# Shaping a two-helix interface with the kinase BtrW

The starting design is a 68-residue minibinder that lays two helices against BtrW, a bacterial serine/threonine-protein kinase.

Target sequence: MKSGENLIVKIKNDIGAIAELREKVGAFCAANKMPLKSVNNVKLAVDEILTNVISYAFKDRDTHEIIVRAGLSQSFLHIEIEDDGWQFNPLRLPEPDIEKPLEERQIGGLGVYLVRKIMDGVEYRRENEKNILIMKKNIAIMQ

Starting binder: DVDREIKEEVEPLIEEMAELAKKGKSRKVVRKWLRKVAKIVRNFWGGDDEDYIEFEEALDEIRYILEQ

In silico complex, binder last:
């Protein structure tokens, strides 16, 4: 496993910016020889988190920057998503509740539920007026 | 395991979307969830997986109903 390679991508807080970033993360993972299924899962996870961040962390009309960092450390892929928005922890979005009507369910909560299932770890912290969401995936024992 | 757990979340959603579509109710909400679920199905299962094929057929039926 190659070590020390890092990806750093900055995007604006714009839903339209997610696709290019998702593909850059996917290309980084593929270049590090991750299985296709794992690459697709990571792309899905990044997409879901960024969608929630852009949807909920910015309550003004100003342009904000989101920084996505990916790197390999030991046997794990680490992805860090940093934004300068209002305090928002995507991990607190409610899980899907099938007993509620579709109109009342939190659509972002399904995405976070998936991220928790496909990633080996997710953490959130608020530091220095930044939201920091960290995901990690074990790449040495991937199935 | 993970496949089964995610299937148990997705299947009821697809069924509910189909029912709302057949009743002509909540079309905007159904379209929003349809886009979300379609992305999940494509990216999580993809290819020739049996669940992928079954889910895509159900989603296609919902799309057809919404166009009526």
């Amino acid at each position: 496993m190659k070590s020390g390679e890092n990806l750093i991508v900055k995007i604006k807080n714009d839903i339209g910016a997610i696709a290019e970033l998702r593909e850059k993360v996917g290309a980084f993972c593929a270049a590090n020889k991750m299985p296709l299924k794992s690459v697709n899962n990571v792309k899905l996870a990044v997409d879901e988190i960024l969608t929630n961040v852009i949807s909920y962390a910015f309550k003004d009309r100003d342009t904000h920057e989101i920084i996505v960092r990916a790197g390999l450390s030991q046997s794990f892929l680490h992805i860090e998503i940093e934004d300068d928005g209002w305090q928002f922890n995507p991990l607190r979005l409610p899980e899907p509740d099938i007993e509620k009507p579709l109109e009342e369910r939190q659509i972002g909560g399904l995405g976070v539920y998936l991220v928790r299932k496909i990633m080996d770890g997710v953490e959130y912290r608020r530091e220095n007026e930044k939201n920091i969401l960290i995901m990690k995936k074990n790449i040495a024992i991937m199935q | 395991d993970v496949d089964r757990e995610i299937k148990e979340e997705v299947e009821p959603l697809i069924e509910e979307m189909a029912e709302l579509a057949k009743k002509g109710k909540s079309r905007k909400v159904v379209r929003k969830w349809l886009r979300k679920v379609a992305k999940i199905v494509r990216n999580f299962w993809g290819g020739d997986d049996e669940d992928y094929i079954e889910f895509e057929e159900a989603l296609d039926e919902i799309r057809y109903i919404l166009e009526q």

All structures and effects on binding here are computed, and none has been tested experimentally.

Binder helix 1 runs past the target's K117, L114, Y113 and L102. On helix 2, the binder's W33 nestles among the target's L102, R105, Q106, I107 and L110, while its K36 and K39 pair with the target's acidic E48 and D47. Each mutant is compared with the template, the best design so far, and every replacement is in the binder.

## The end of helix 2 and the target's L44

N43I is predicted to bind far more strongly than the starting design. The asparagine meets only the target's L44, whereas isoleucine also packs against its R22, K43 and D47. Those charged residues have hydrocarbon stems, which probably suit a nonpolar neighbor better than an amide. This mutant becomes the template.

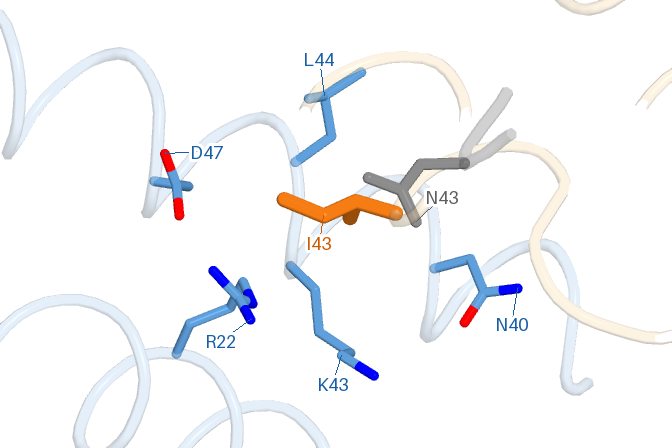
N43I beside the target's R22, K43, L44 and D47, with the old side chain gray, the new one orange and target residues blue. Throughout, dashed lines are the polar contacts of just the one model drawn; the text goes by what most predictions agree on, which may be fewer bonds.

## Helix 1 and the target's L102

With E16D, predicted binding stays level. The shorter acid keeps the salt bridge to the target's R105 but gives up packing and a backbone hydrogen bond with L102. The binder's M17 now meets L102, perhaps compensating. The template stands.

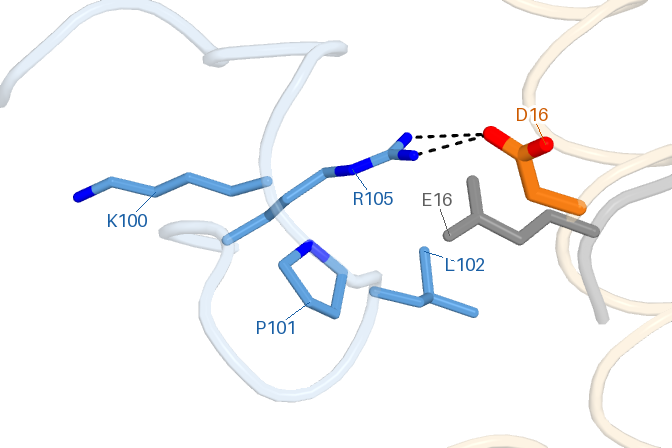
E16D near the target's L102 and R105.

For L20I, the computed verdict is neutral. Both isomers rest against the target's L102, which seems indifferent to where this side chain branches. L20 stays.

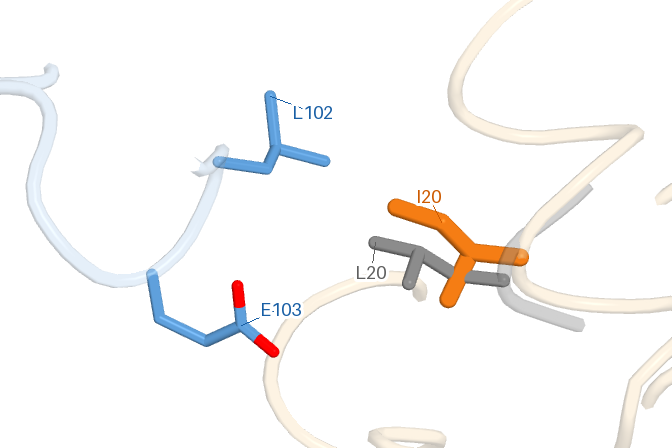
L20I beside the target's L102 and E103.

## Helix 2 and its neighbors across the interface

K36Q comes out weaker than the template in the prediction. Glutamine still touches the target's I107, but the salt bridge to its E48 becomes a hydrogen bond. Although the binder's K39 picks up a bridge to E48, this acidic spot appears to prefer a positive charge at position 36. K36 is retained.

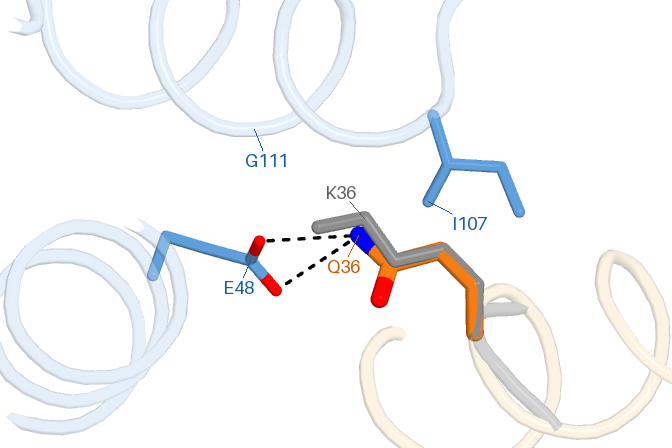
K36Q with the target's E48 and I107.

Given E16Y and I40V, modeled binding holds steady. Tyrosine trades the glutamate's salt bridge and hydrogen bond for packing on the target's L102 and R105. Valine, smaller than isoleucine but still branched and nonpolar, keeps contact with the target's L44 and L114. Neither is adopted.

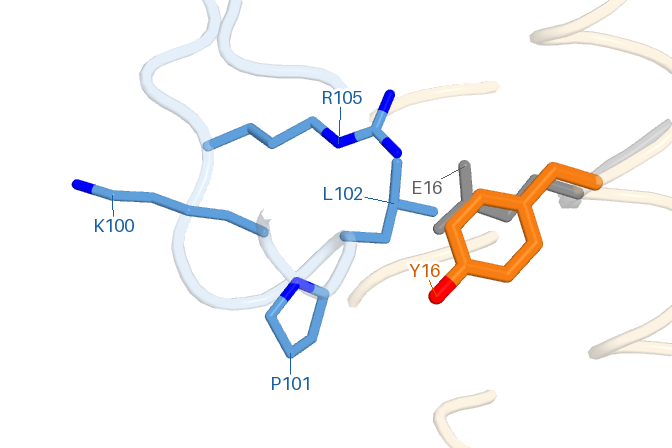
E16Y near the target's L102 and R105.

The computed verdict on K39G with I40F is strongly unfavorable. Glycine removes the lysine's salt bridge to the target's D47 and hydrogen bond to its T51, and tends to destabilize helices. Phenylalanine still reaches the target's L44 and L114 but may be too bulky. Either could be responsible, and both are dropped.

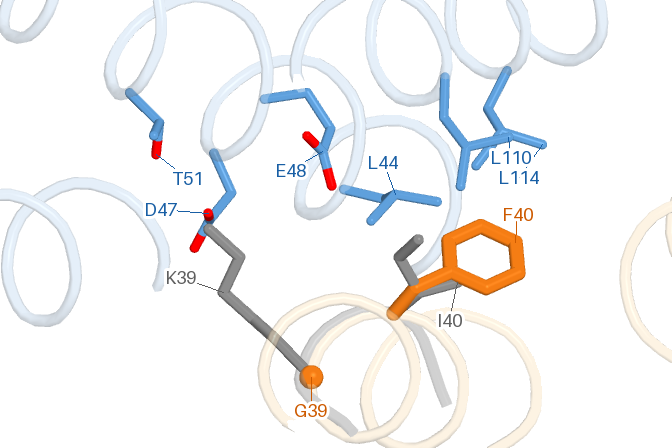
K39G and I40F facing the target's L44, D47, T51 and L114.

L20V with I40K is predicted to be far weaker than the template. No reliable bound arrangement emerges, so there are no new contacts to read. A charge between the target's L44 and L114 is a plausible cause, though the smaller valine might also weaken packing on its L102. The template is unchanged.

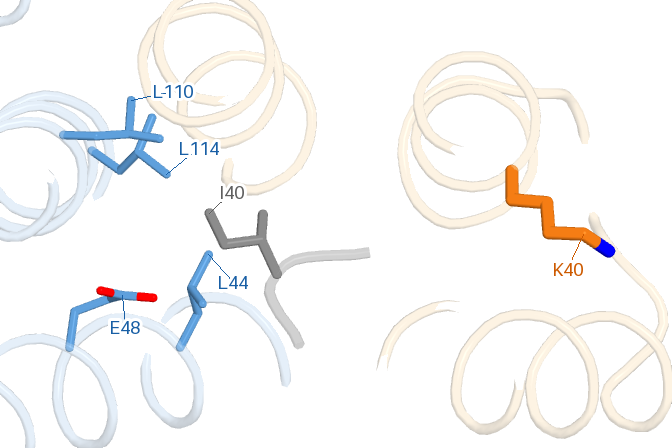
I40K laid onto the earlier design's pose, near the target's L44, L110 and L114.

With K32Y and W33Y, expected binding drops sharply. Y32 adds packing and a backbone hydrogen bond at the target's G108. Y33, however, loses the tryptophan's hydrogen bond to the target's L102 backbone and its contacts with R105 and I107. Losing the broad indole ring probably matters most, though the pair cannot prove it. Both are discarded.

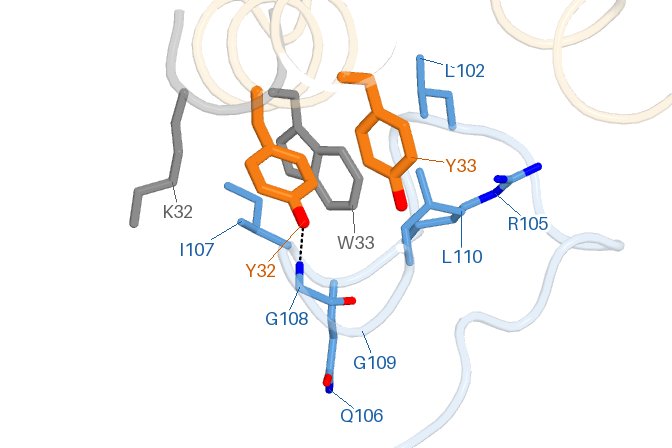
K32Y and W33Y among the target's L102, R105, I107, G108 and L110.

## Around the target's L110 and L114

For E9L with I43N, the modeled verdict is very unfavorable. Leucine adds the target's L110 to the contacts with Y113 and L114, while asparagine at 43 again touches only L44. Since N43I alone gave a large predicted gain, reversing it likely explains the loss. The template stays.

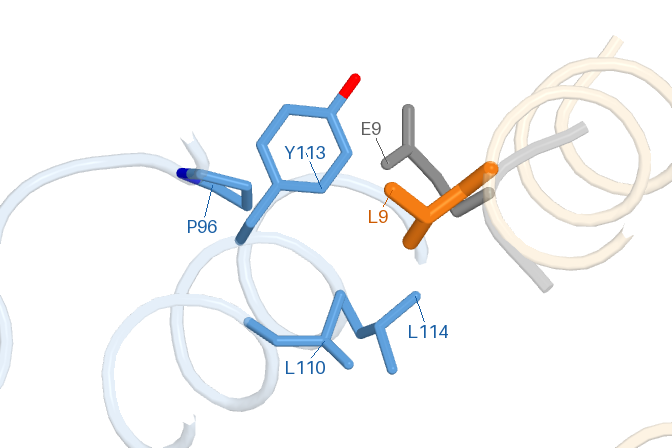
E9L beside the target's L110, Y113 and L114.

I6S with I40D is computed to be far weaker, and the model cannot place this mutant with confidence. Both original isoleucines pack against the target's L114, so polar replacements presumably strip away its nonpolar cover. Aspartate would also sit near the target's acidic D47 and E48. Neither is kept.

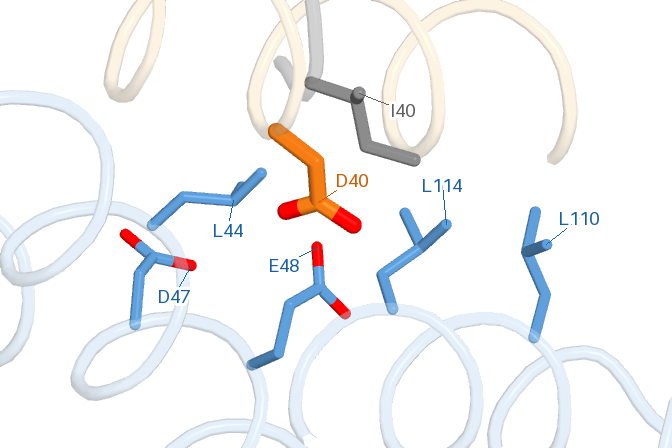
I40D laid onto the earlier design's pose, near the target's L44, D47, E48 and L114.

Given L13Y and G46E, predicted binding rises. L13 only grazes the target's L102, R105 and L110, and the larger tyrosine packs against them. In the binder's loop, glycine has no lasting contact, whereas glutamate forms a salt bridge with the target's K43 and a backbone hydrogen bond with its N40. Either or both may help, and this mutant becomes the template.

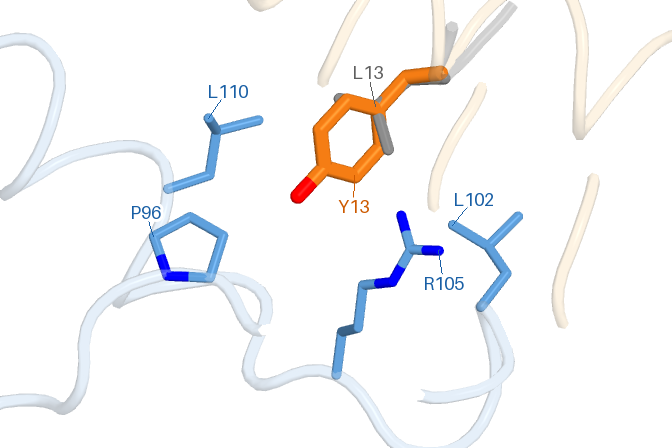
L13Y among the target's L102, R105 and L110.

The computed verdict on E9L with P12S is favorable. Leucine offers a nonpolar surface to the target's L110 and Y113, though it loses the glutamate's contact with L114. Position 12 makes no lasting target contact before or after, but removing proline may relax helix 1. The credit cannot be divided, and both enter the template.

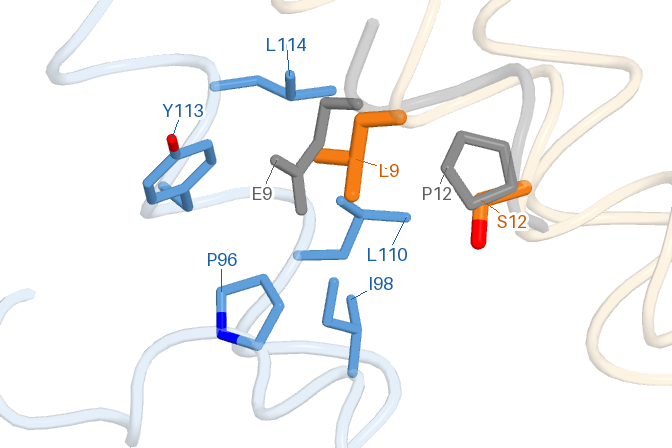
E9L and P12S near the target's P96, L110 and Y113.

## The target's K37 to D47 stretch and the flanks

D3E with F44Y is predicted to be equivalent to the template. Either acid forms a salt bridge with the target's K37. Either ring packs on its K37 and L44, and the hydrogen bond from the binder's backbone to K37 persists. With the chemistry so little changed, the template stands.

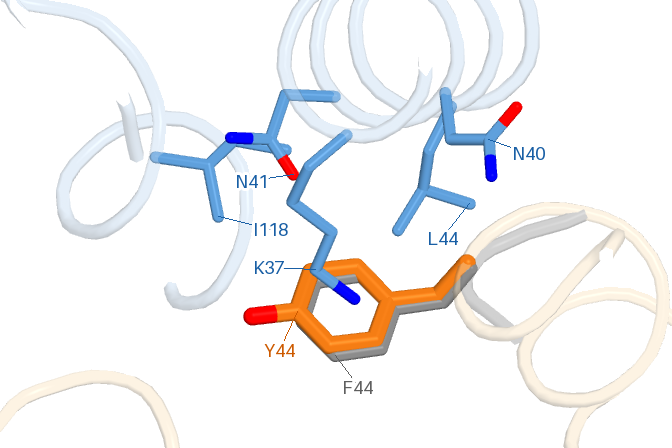
F44Y beside the target's K37 and L44.

With L20K and I43A, modeled binding falls steeply. Lysine keeps contact with the target's L102 and gains a salt bridge to E103. Alanine reaches only the target's L44, abandoning R22, K43 and D47. The resemblance to asparagine's sparse contacts points to position 43 as the likelier cause. Both are set aside.

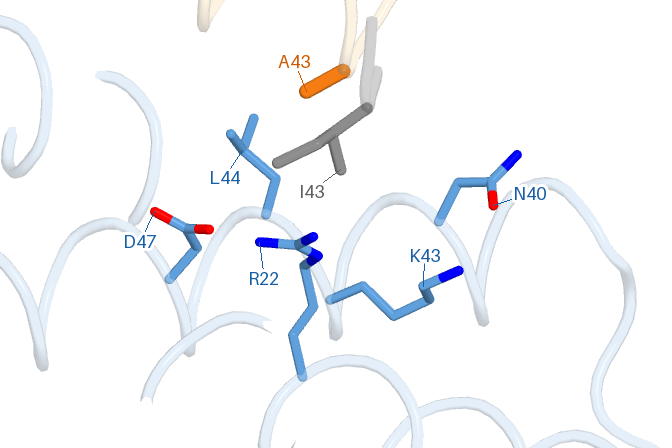
I43A facing the target's R22, K43, L44 and D47.

For K32R with F44Y, the predicted verdict is neutral. Arginine only brushes the target's I107, where lysine packs, and tyrosine again reproduces phenylalanine's contacts. Neither is carried forward.

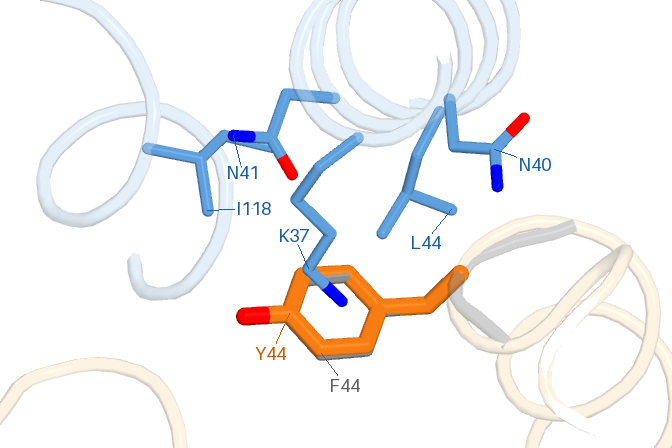
F44Y near the target's K37, N40 and L44.

I43M is computed to be weaker than the template. Methionine reaches the same target residues as isoleucine, so its own contacts do not explain the loss. Nearby, the binder's K39 loses its hydrogen bond to the target's T51, and its I40 loses touch with the target's L44. A compact, branched side chain may fit better than a flexible one, and I43 remains.

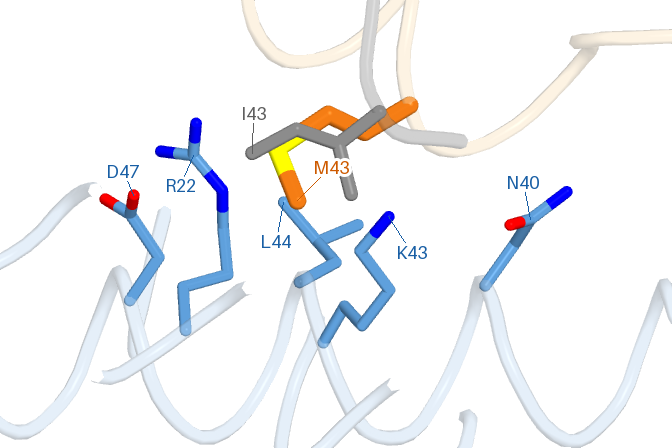
I43M against the target's R22, K43, L44 and D47.

Given E16Y and E46S, expected binding stays level. Tyrosine exchanges the salt bridge to the target's R105 for packing on P101, L102 and R105. Serine loses the bridge to the target's K43 but keeps the backbone hydrogen bond to N40. These bridges may be dispensable, or the new packing may offset their loss. The template is kept.

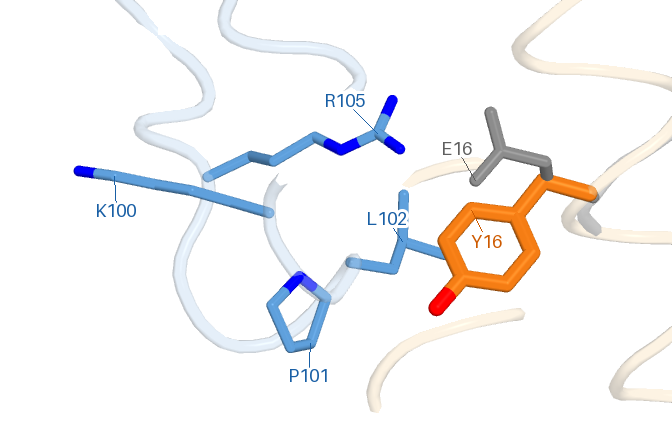
E16Y beside the target's P101, L102 and R105.

## What BtrW wants from a binder

The best design carries E9L, P12S, L13Y, N43I and G46E. It has a confidently modeled interface and is predicted to bind far more strongly than the start.

Final binder: DVDREIKELVESYIEEMAELAKKGKSRKVVRKWLRKVAKIVRIFWEGDDEDYIEFEEALDEIRYILEQ

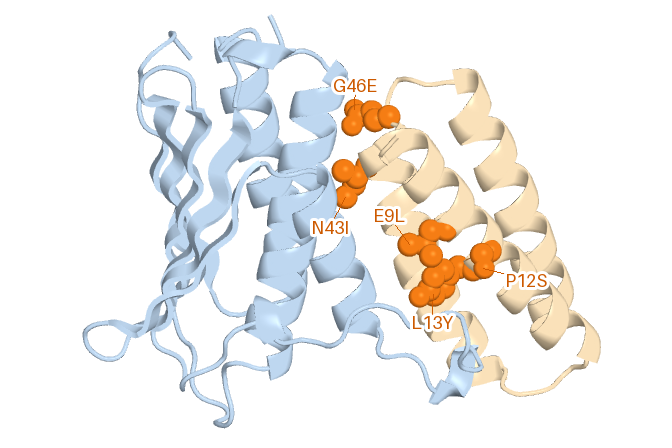
The final complex, with the target pale blue, the binder pale orange and side chains that differ from the start as orange spheres.

The predictions most clearly favor isoleucine at binder position 43, against the target's L44 and the charged residues around it. They also favor a branched, nonpolar residue at 40 facing the target's L44 and L114, and lysine at 36 opposite its E48. Paired replacements suggest keeping the binder's W33 by the target's L102 to L110 segment, and its K39 by the target's D47 and T51. The binder's Y13 with E46, and L9 with S12, are favored as pairs.

Binder positions 3, 16, 20 and 44 appear to tolerate conservative replacements. The predictions argue against asparagine, methionine and probably alanine at 43, against losing the positive charge at 36, and, less directly, against shrinking W33 or placing a charge or a bulky ring at 40.